Engineer: The target is a DUF1330 domain-containing protein from Hyphomicrobiales.

Target sequence: MPKAYWVVTYRSVTNPAAWEAYAKLAKPAIAEAGGRFLALTQPAKVYESGMNQRVVLVEFDNLEKAIACHDTPGYAAALKALGTGNVERDLRIVEGAA

Starting minibinder: MREEVDRAIEELRRLARGYPFTEDDRWDVGMLMSLYREAYLRRLRREGAGMSPGARERLTRRAARRMLRELRGAADRILADSEARAR

Folding the sequences together gives this model.
């Protein structure tokens, strides 16, 4: 089965402490769902409409696992800790090439 | 403004250099340093608009000290959580 990925790009983070609280819950929840962090960093280079903000890449064994991770109670608790208005980000779940 | 914030970031790096962080802990601290830097620079640009140079300098120094306190607190929490897992 093809691998699958969370692709997360941040547009702004107005409350870093809320992100810390989120990450404390999110990282274990993602790991338990079988996610492996490939990147968690600022871009090395930015072109065109790209933003110089954090990028997160998480790999999963397949699309079903990647989607299920988002819907676990553990990840829901992480989202509650993040709250609203504290970050602006784009989270996409994609299937890798065969 | 940027210089003072970056000095605070470097001070955290020096203070935390001896912490027995795992590789994951170092990633988390690095992420937080970047997020705090951007949040504080954005805040300073907004709040410092229209201030005299002296007032802006004082605002920036206060912000940098607060940022360092918050980041040091975060680094200490990450270390404490890591040590609890290692028990």
């Amino acid at each position: 089965m093809p691998k699958a990925y969370w692709v997360v790009t941040y547009r702004s983070v107005t409350n870093p402490a809320a992100w810390e609280a989120y990450a404390k819950l999110a990282k274990p929840a993602i790991a338990e769902a079988g996610g492996r962090f490939l990147a968690l960093t600022q871009p090395a280079k930015v072109y065109e409409s790209g933003m110089n903000q954090r990028v997160v890449l998480v790999e999963f064994d397949n699309l079903e696992k990647a989607i299920a991770c988002h819907d676990t109670p553990g990840y829901a608790a992480a989202l509650k800790a993040l709250g609203t208005g504290n970050v602006e980000r784009d989270l996409r779940i994609v299937e890798g090439a065969a | 403004m940027r210089e003072e914030v970056d000095r605070a970031i470097e001070e955290l790096r020096r203070l935390a250099r001896g912490y027995p962080f795992t590789e994951d802990d170092r990633w988390d601290v690095g992420m937080l340093m970047s997020l705090y830097r951007e949040a504080y620079l954005r805040r300073l640009r907004r709040e410092g608009a229209g201030m005299s140079p002296g007032a802006r300098e004082r605002l920036t120094r206060r912000a940098a000290r607060r940022m360092l306190r918050e980041l040091r607190g975060a680094a200490d929490r990450i270390l404490a959580d890591s040590e609890a897992r290692a028990r």

Analyst: Every structure and outcome here is a model's prediction, with no experimental test behind it.

Engineer: What do the binder substitutions L15->E, E38->Q and P53->E do?

Analyst: L15 in helix 1 and P53 in helix 3 have no lasting contact with the target, while E38 in helix 2 grazes target Q53. The design comes out behind in the prediction, so the starting sequence remains the current lead. Q38 forms hydrogen bonds to target Q42 and Q53, and the new glutamates stay off the interface. These contacts don't explain the loss.

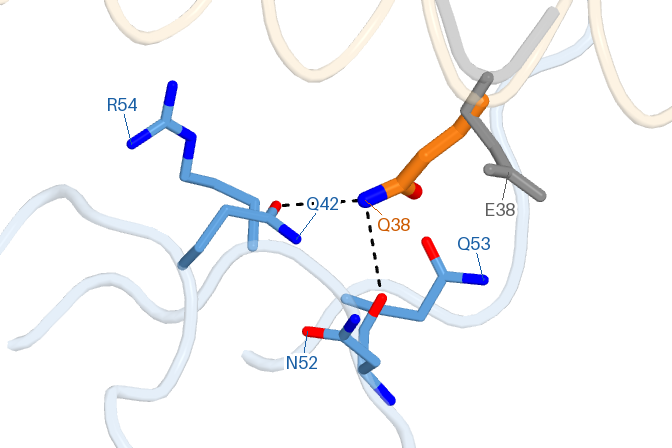
E38->Q near target Q42, Q53 and R54, with the old side chain gray, the new one orange and target residues blue. These views use one predicted model apiece and draw its polar contacts as dashes; the text follows the consensus of the predictions, so the two can differ.

Engineer: How about Y36->F with E38->A, both in helix 2?

Analyst: Y36 rests against target P16, and E38 has that light touch on Q53. The result is a large predicted loss, with no reliable placement of the binder. Phenylalanine keeps the ring, so the missing hydroxyl or the missing glutamate may matter, but the pair can't tell us which.

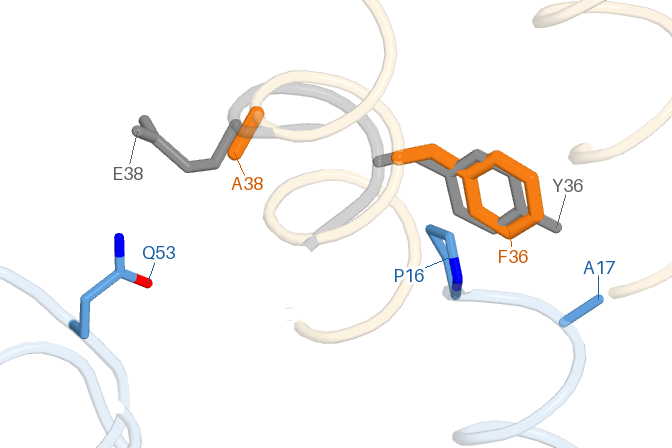
Y36->F and E38->A beside target P16, A17 and Q53.

Engineer: And W27->Y together with A74->L?

Analyst: W27 in helix 2 lies against target A39 and L40, and A74 in helix 3 just reaches target E20. This design is strongly disfavored by the calculation, and its bound position is uncertain. Tyrosine may cover the nonpolar patch less fully, or leucine may crowd a charged target residue.

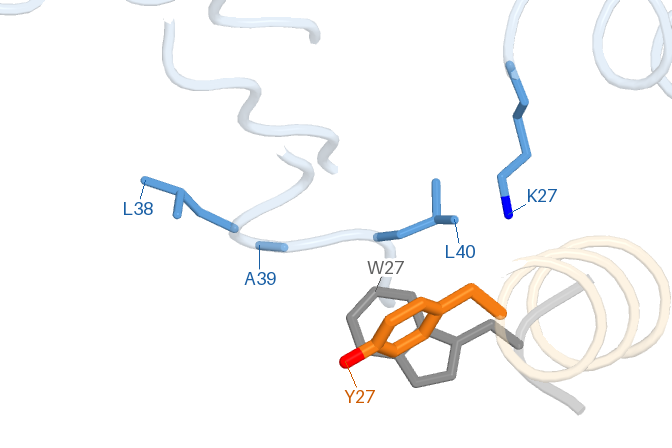
W27->Y with target K27, L38, A39 and L40.

Engineer: What happens with D28->G and L35->I in helix 2?

Analyst: D28 makes a salt bridge to target K27, while L35 nestles against target V13 and W19. By the model, the design is far less likely to bind, and no convincing complex emerges. Glycine offers K27 no side chain and can loosen a helix. Isoleucine branches close to the backbone, which could fit the nonpolar surface poorly.

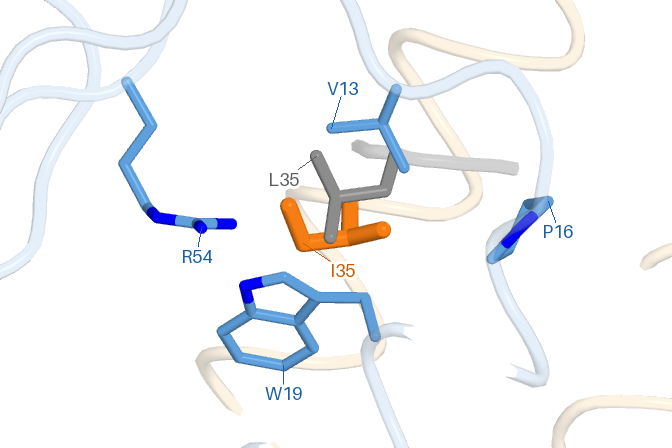
L35->I among target V13, P16, W19 and R54.

Engineer: Suppose helix 2 takes G30->P and E38->P.

Analyst: The backbone of G30 hydrogen-bonds to target R54, and E38 skims target Q53. The design falls far behind in the prediction, without a dependable binding arrangement. Proline lacks the backbone amide hydrogen that helical bonding needs, so these substitutions probably distort the main contact helix.

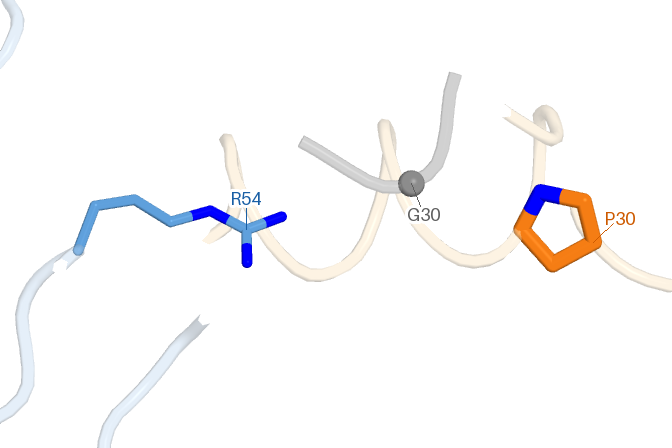
G30->P near target R54, overlaid on the current lead's pose.

Engineer: What about D24->T, E38->K and R42->M?

Analyst: All sit in helix 2 and touch the target only lightly: D24 at K27, E38 at Q53, and R42 at S12 and T14. The design is predicted to bind more weakly. T24 hydrogen-bonds to target K27 and leans on L40, but K38 and M42 make no stable contacts. Binder D25 gains a salt bridge to K27, while binder R85 brings a like charge near that lysine, and G30 loses its bond to target R54. The repulsion and lost contacts may outweigh the additions.

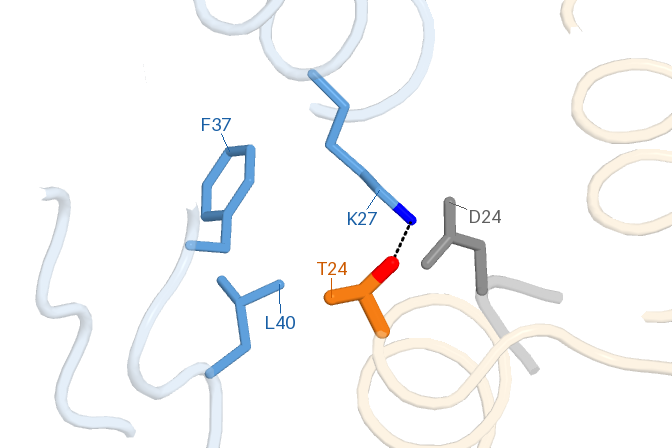
D24->T alongside target K27, F37 and L40.

Engineer: In helix 3, what comes of A74->L with D81->I?

Analyst: A74 brushes target E20, and D81 forms a salt bridge with target K24. The predicted loss is large, and the model can't settle on a complex. Nonpolar side chains plausibly suit these charged neighbors poorly. Both designs with L74 have fared badly, though each carries another substitution.

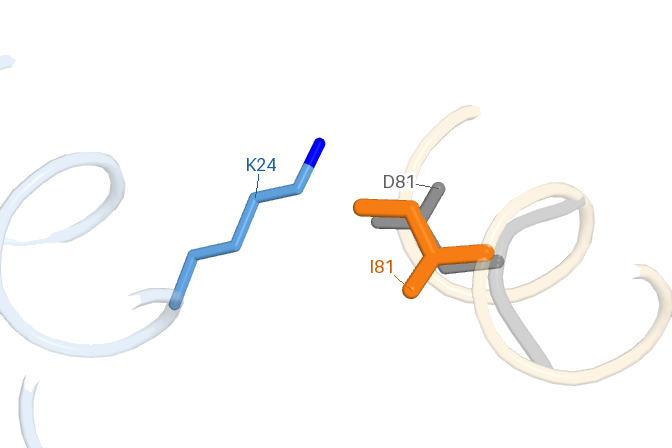
D81->I by target K24, superimposed on the current lead's pose.

Engineer: How does helix 2 respond to M31->Q, L32->R and S34->T?

Analyst: M31 sits among target Y10, W19, L40 and R54. L32 touches target W19 and E20, and S34 hydrogen-bonds to target Q42 while resting on R54. The calculation strongly disfavors this design and gives no trustworthy contacts. A likely cause is the exchange of hydrophobic side chains for polar ones around W19, although threonine's branching could contribute.

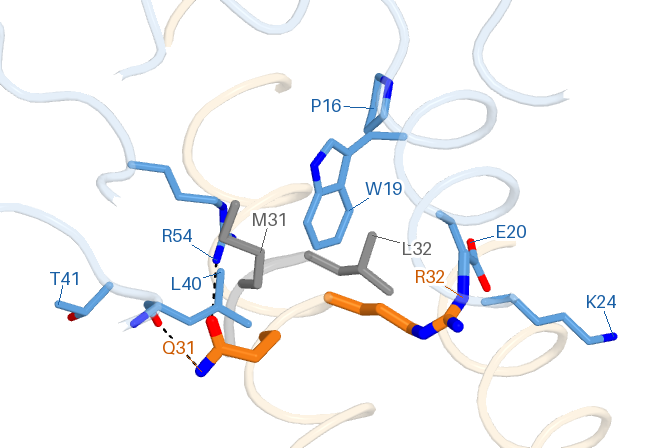
M31->Q and L32->R near target W19, E20, L40 and R54.

Engineer: And D28->I paired with M31->R?

Analyst: D28 pairs with target K27, and M31 fills the space by target Y10, W19, L40 and R54. Much weaker binding is predicted, with no clear docking position. Arginine would put a positive charge in largely nonpolar surroundings next to R54, and isoleucine would leave K27 without this polar partner. Either could be responsible.

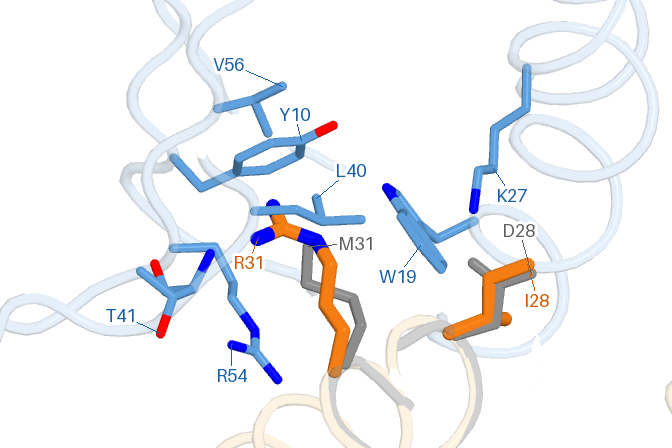
M31->R and D28->I laid over the current lead's pose, with target Y10, W19, K27, L40 and R54.

Engineer: What if L35->I comes with R77->Y?

Analyst: L35 contacts target V13 and W19, while R77 in helix 3 makes a salt bridge to target E20. This comes out far behind in the prediction, and its interface is unresolved. Tyrosine can't preserve the charge pair. Isoleucine's shape is again a suspect, but its effect isn't isolated.

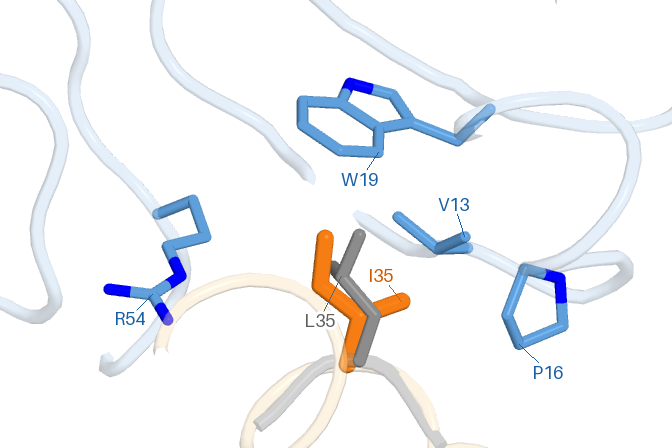
L35->I placed on the current lead's pose, beside target V13, P16, W19 and R54.

Engineer: How do Y36->T and R42->N fare?

Analyst: Y36 covers target P16, and R42 has glancing contact with target S12 and T14. The model rates the design much less likely to bind and can't place it reliably. Aromatic rings often stack well on proline, so the smaller threonine may give up useful surface. The asparagine's share is unknown.

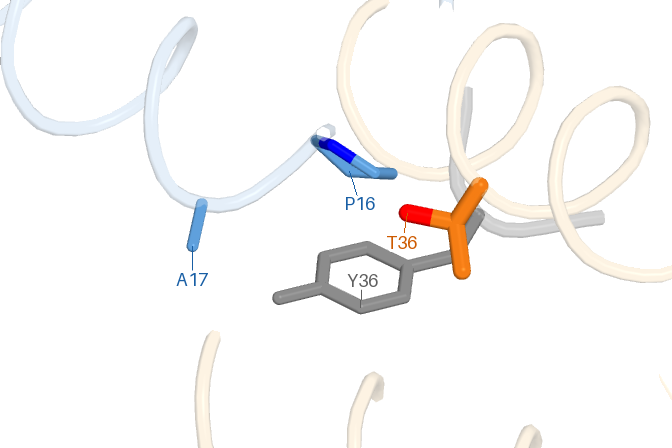
Y36->T next to target P16 and A17.

Engineer: What follows from D28->L, A39->E and R77->E?

Analyst: D28 and R77 form salt bridges to target K27 and E20 respectively, and the binder's A39, in helix 2, touches target P16. It's a predicted loss. L28 now lies against target E20 and K24, E39 meets target T14, and E77 puts a negative charge near E20.

Elsewhere, binder D24 gains a salt bridge to K27, and W27 trades target A39 for K27. Binder S34 switches its hydrogen bond from Q42 to R54, and G30 loses its bond to R54. Repulsion at E20 is a plausible cost, though the wider rearrangement may also count.

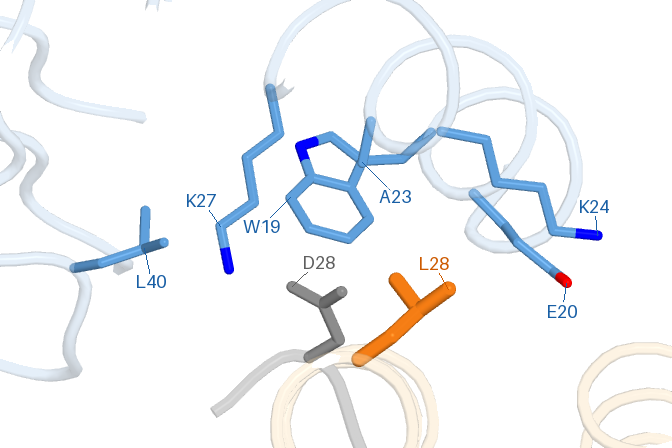
D28->L amid target W19, E20, K24 and K27.

Engineer: And the pair D24->L and E38->L?

Analyst: These acidic residues only graze target K27 and Q53 respectively. The design is heavily disfavored by the calculation, which finds no credible bound arrangement. Such faint contacts hardly explain it, although exposing leucines at a polar rim could be costly.

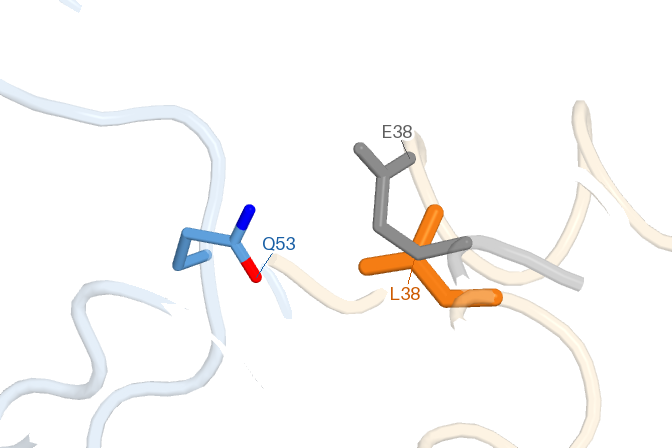
E38->L near target Q53, mapped onto the current lead's pose.

Engineer: What do S34->D, L35->F and D81->E give?

Analyst: S34 contacts target Q42 and R54, L35 lies on target V13 and W19, and D81 pairs with target K24. The design is predicted to bind more tightly and replaces the starting sequence as the current lead.

F35 retains the leucine's partners and also reaches target Y10, P16 and R54. D34 rests against Q42 and R54, forming a salt bridge to the latter, and E81 keeps the K24 bridge while adding close contact. The aromatic ring may fill its site more completely, but this design alone can't assign the credit.

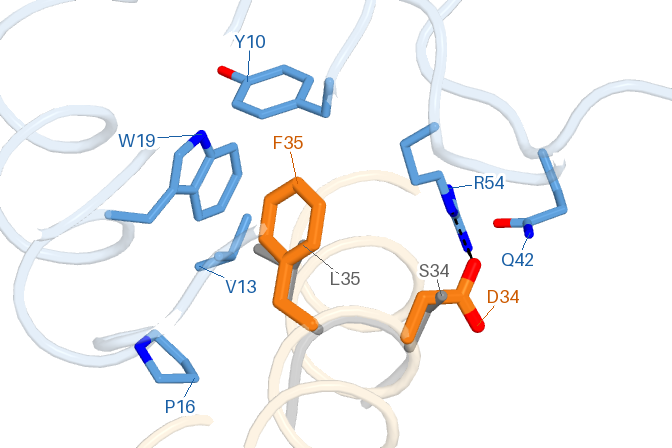
L35->F and S34->D with target Y10, V13, P16, W19, Q42 and R54.

Engineer: From there, what about Y36->W, R77->W and E81->K?

Analyst: Y36 sits on target P16, while R77 and E81 bridge to target E20 and K24. A large loss is predicted, with no well-defined complex, so the current lead stands. Neither salt bridge could survive, and K81 would face another lysine. That seems a likely cost, possibly compounded by the bulky tryptophans.

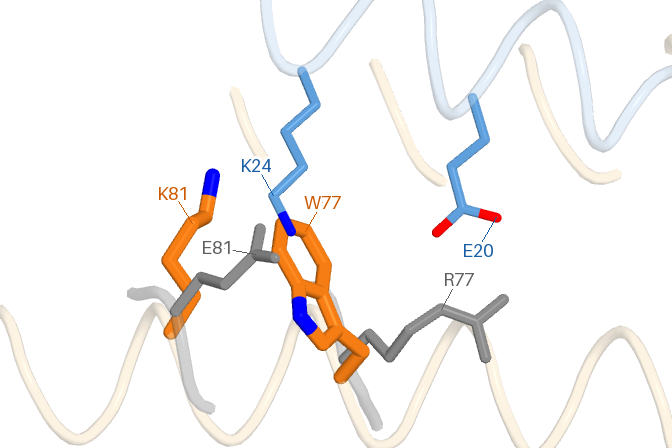
E81->K and R77->W overlaid on the current lead's pose, near target E20 and K24.

Engineer: What happens with the reversions D34->S and E81->D?

Analyst: D34 touches target Q42 and pairs with R54, and E81 lies along target K24 in a salt bridge. This design comes out ahead in the prediction and becomes the current lead. S34 hydrogen-bonds to both Q42 and R54, and D81 maintains the K24 bridge. A small hydroxyl may suit that polar site better, although the reversions aren't separated.

Only L35->F now differs from the starting sequence, which isolates phenylalanine as a predicted gain in itself.

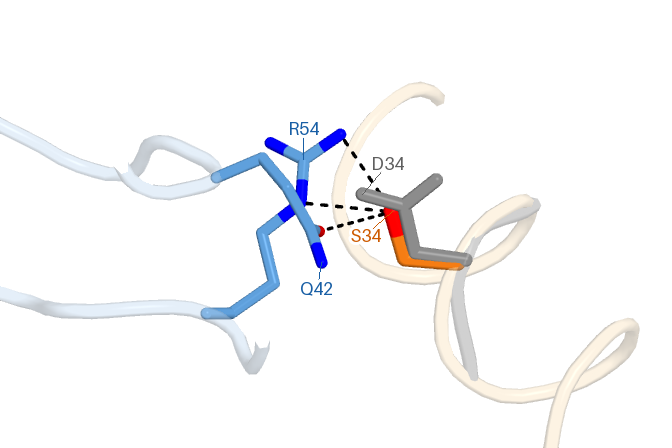
D34->S beside target Q42 and R54.

Engineer: And D28->T with A74->S?

Analyst: D28 has its salt bridge to target K27, and A74 is in slight contact with target E20. The calculation favors this design, so both substitutions carry forward. T28 hydrogen-bonds to K27 and presses against target W19, while S74 adds a hydrogen bond to E20. Threonine's hydroxyl and methyl groups may suit a spot between a charge and an aromatic ring, and serine supplies a polar partner with little bulk. Either or both could account for the gain.

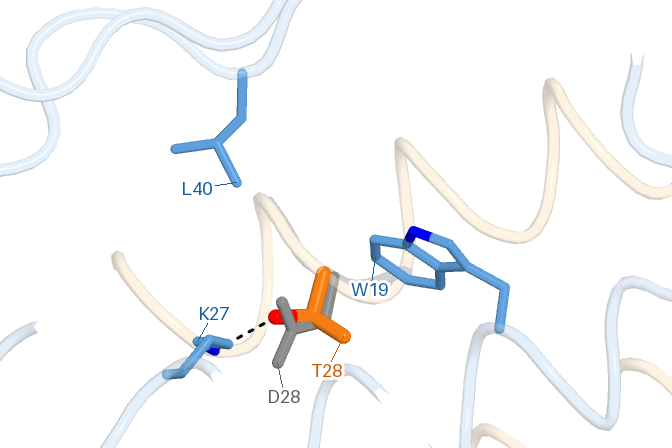
D28->T with target W19, K27 and L40.

Engineer: Which design is best overall?

Analyst: The one carrying D28->T, L35->F and A74->S. It comes out far ahead of the start in the prediction, with a confidently modelled interface.

Final sequence: MREEVDRAIEELRRLARGYPFTEDDRWTVGMLMSFYREAYLRRLRREGAGMSPGARERLTRRAARRMLRELRGSADRILADSEARAR

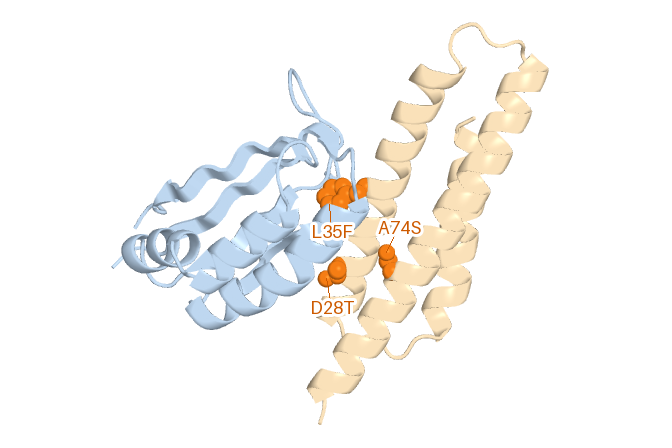
The whole final complex, with the target pale blue, the binder pale orange and side chains that differ from the start as orange spheres.

Engineer: So what does this target want from a binder?

Analyst: The predictions favor an unbroken helix 2 with a hydrophobic center: binder M31, L32 and F35 around target W19, flanked by W27 on target L40, and by binder Y36 and A39 on target P16. Phenylalanine at 35 has the clearest support.

Around that center, they favor small hydrogen-bonding groups: T28 for target K27, S34 for target Q42 and R54, the G30 backbone for R54, and S74 for target E20. Complementary charges complete the rim, with binder D24, R77 and D81 facing target K27, E20 and K24 respectively.

They disfavor designs with prolines in helix 2, polar residues at 31 and 32, isoleucine at 35, replacements for W27, Y36 or E38, or nonpolar or like-charged side chains opposite target E20 and K24. Those substitutions all come in combinations, so each warning is less certain than the preference for F35.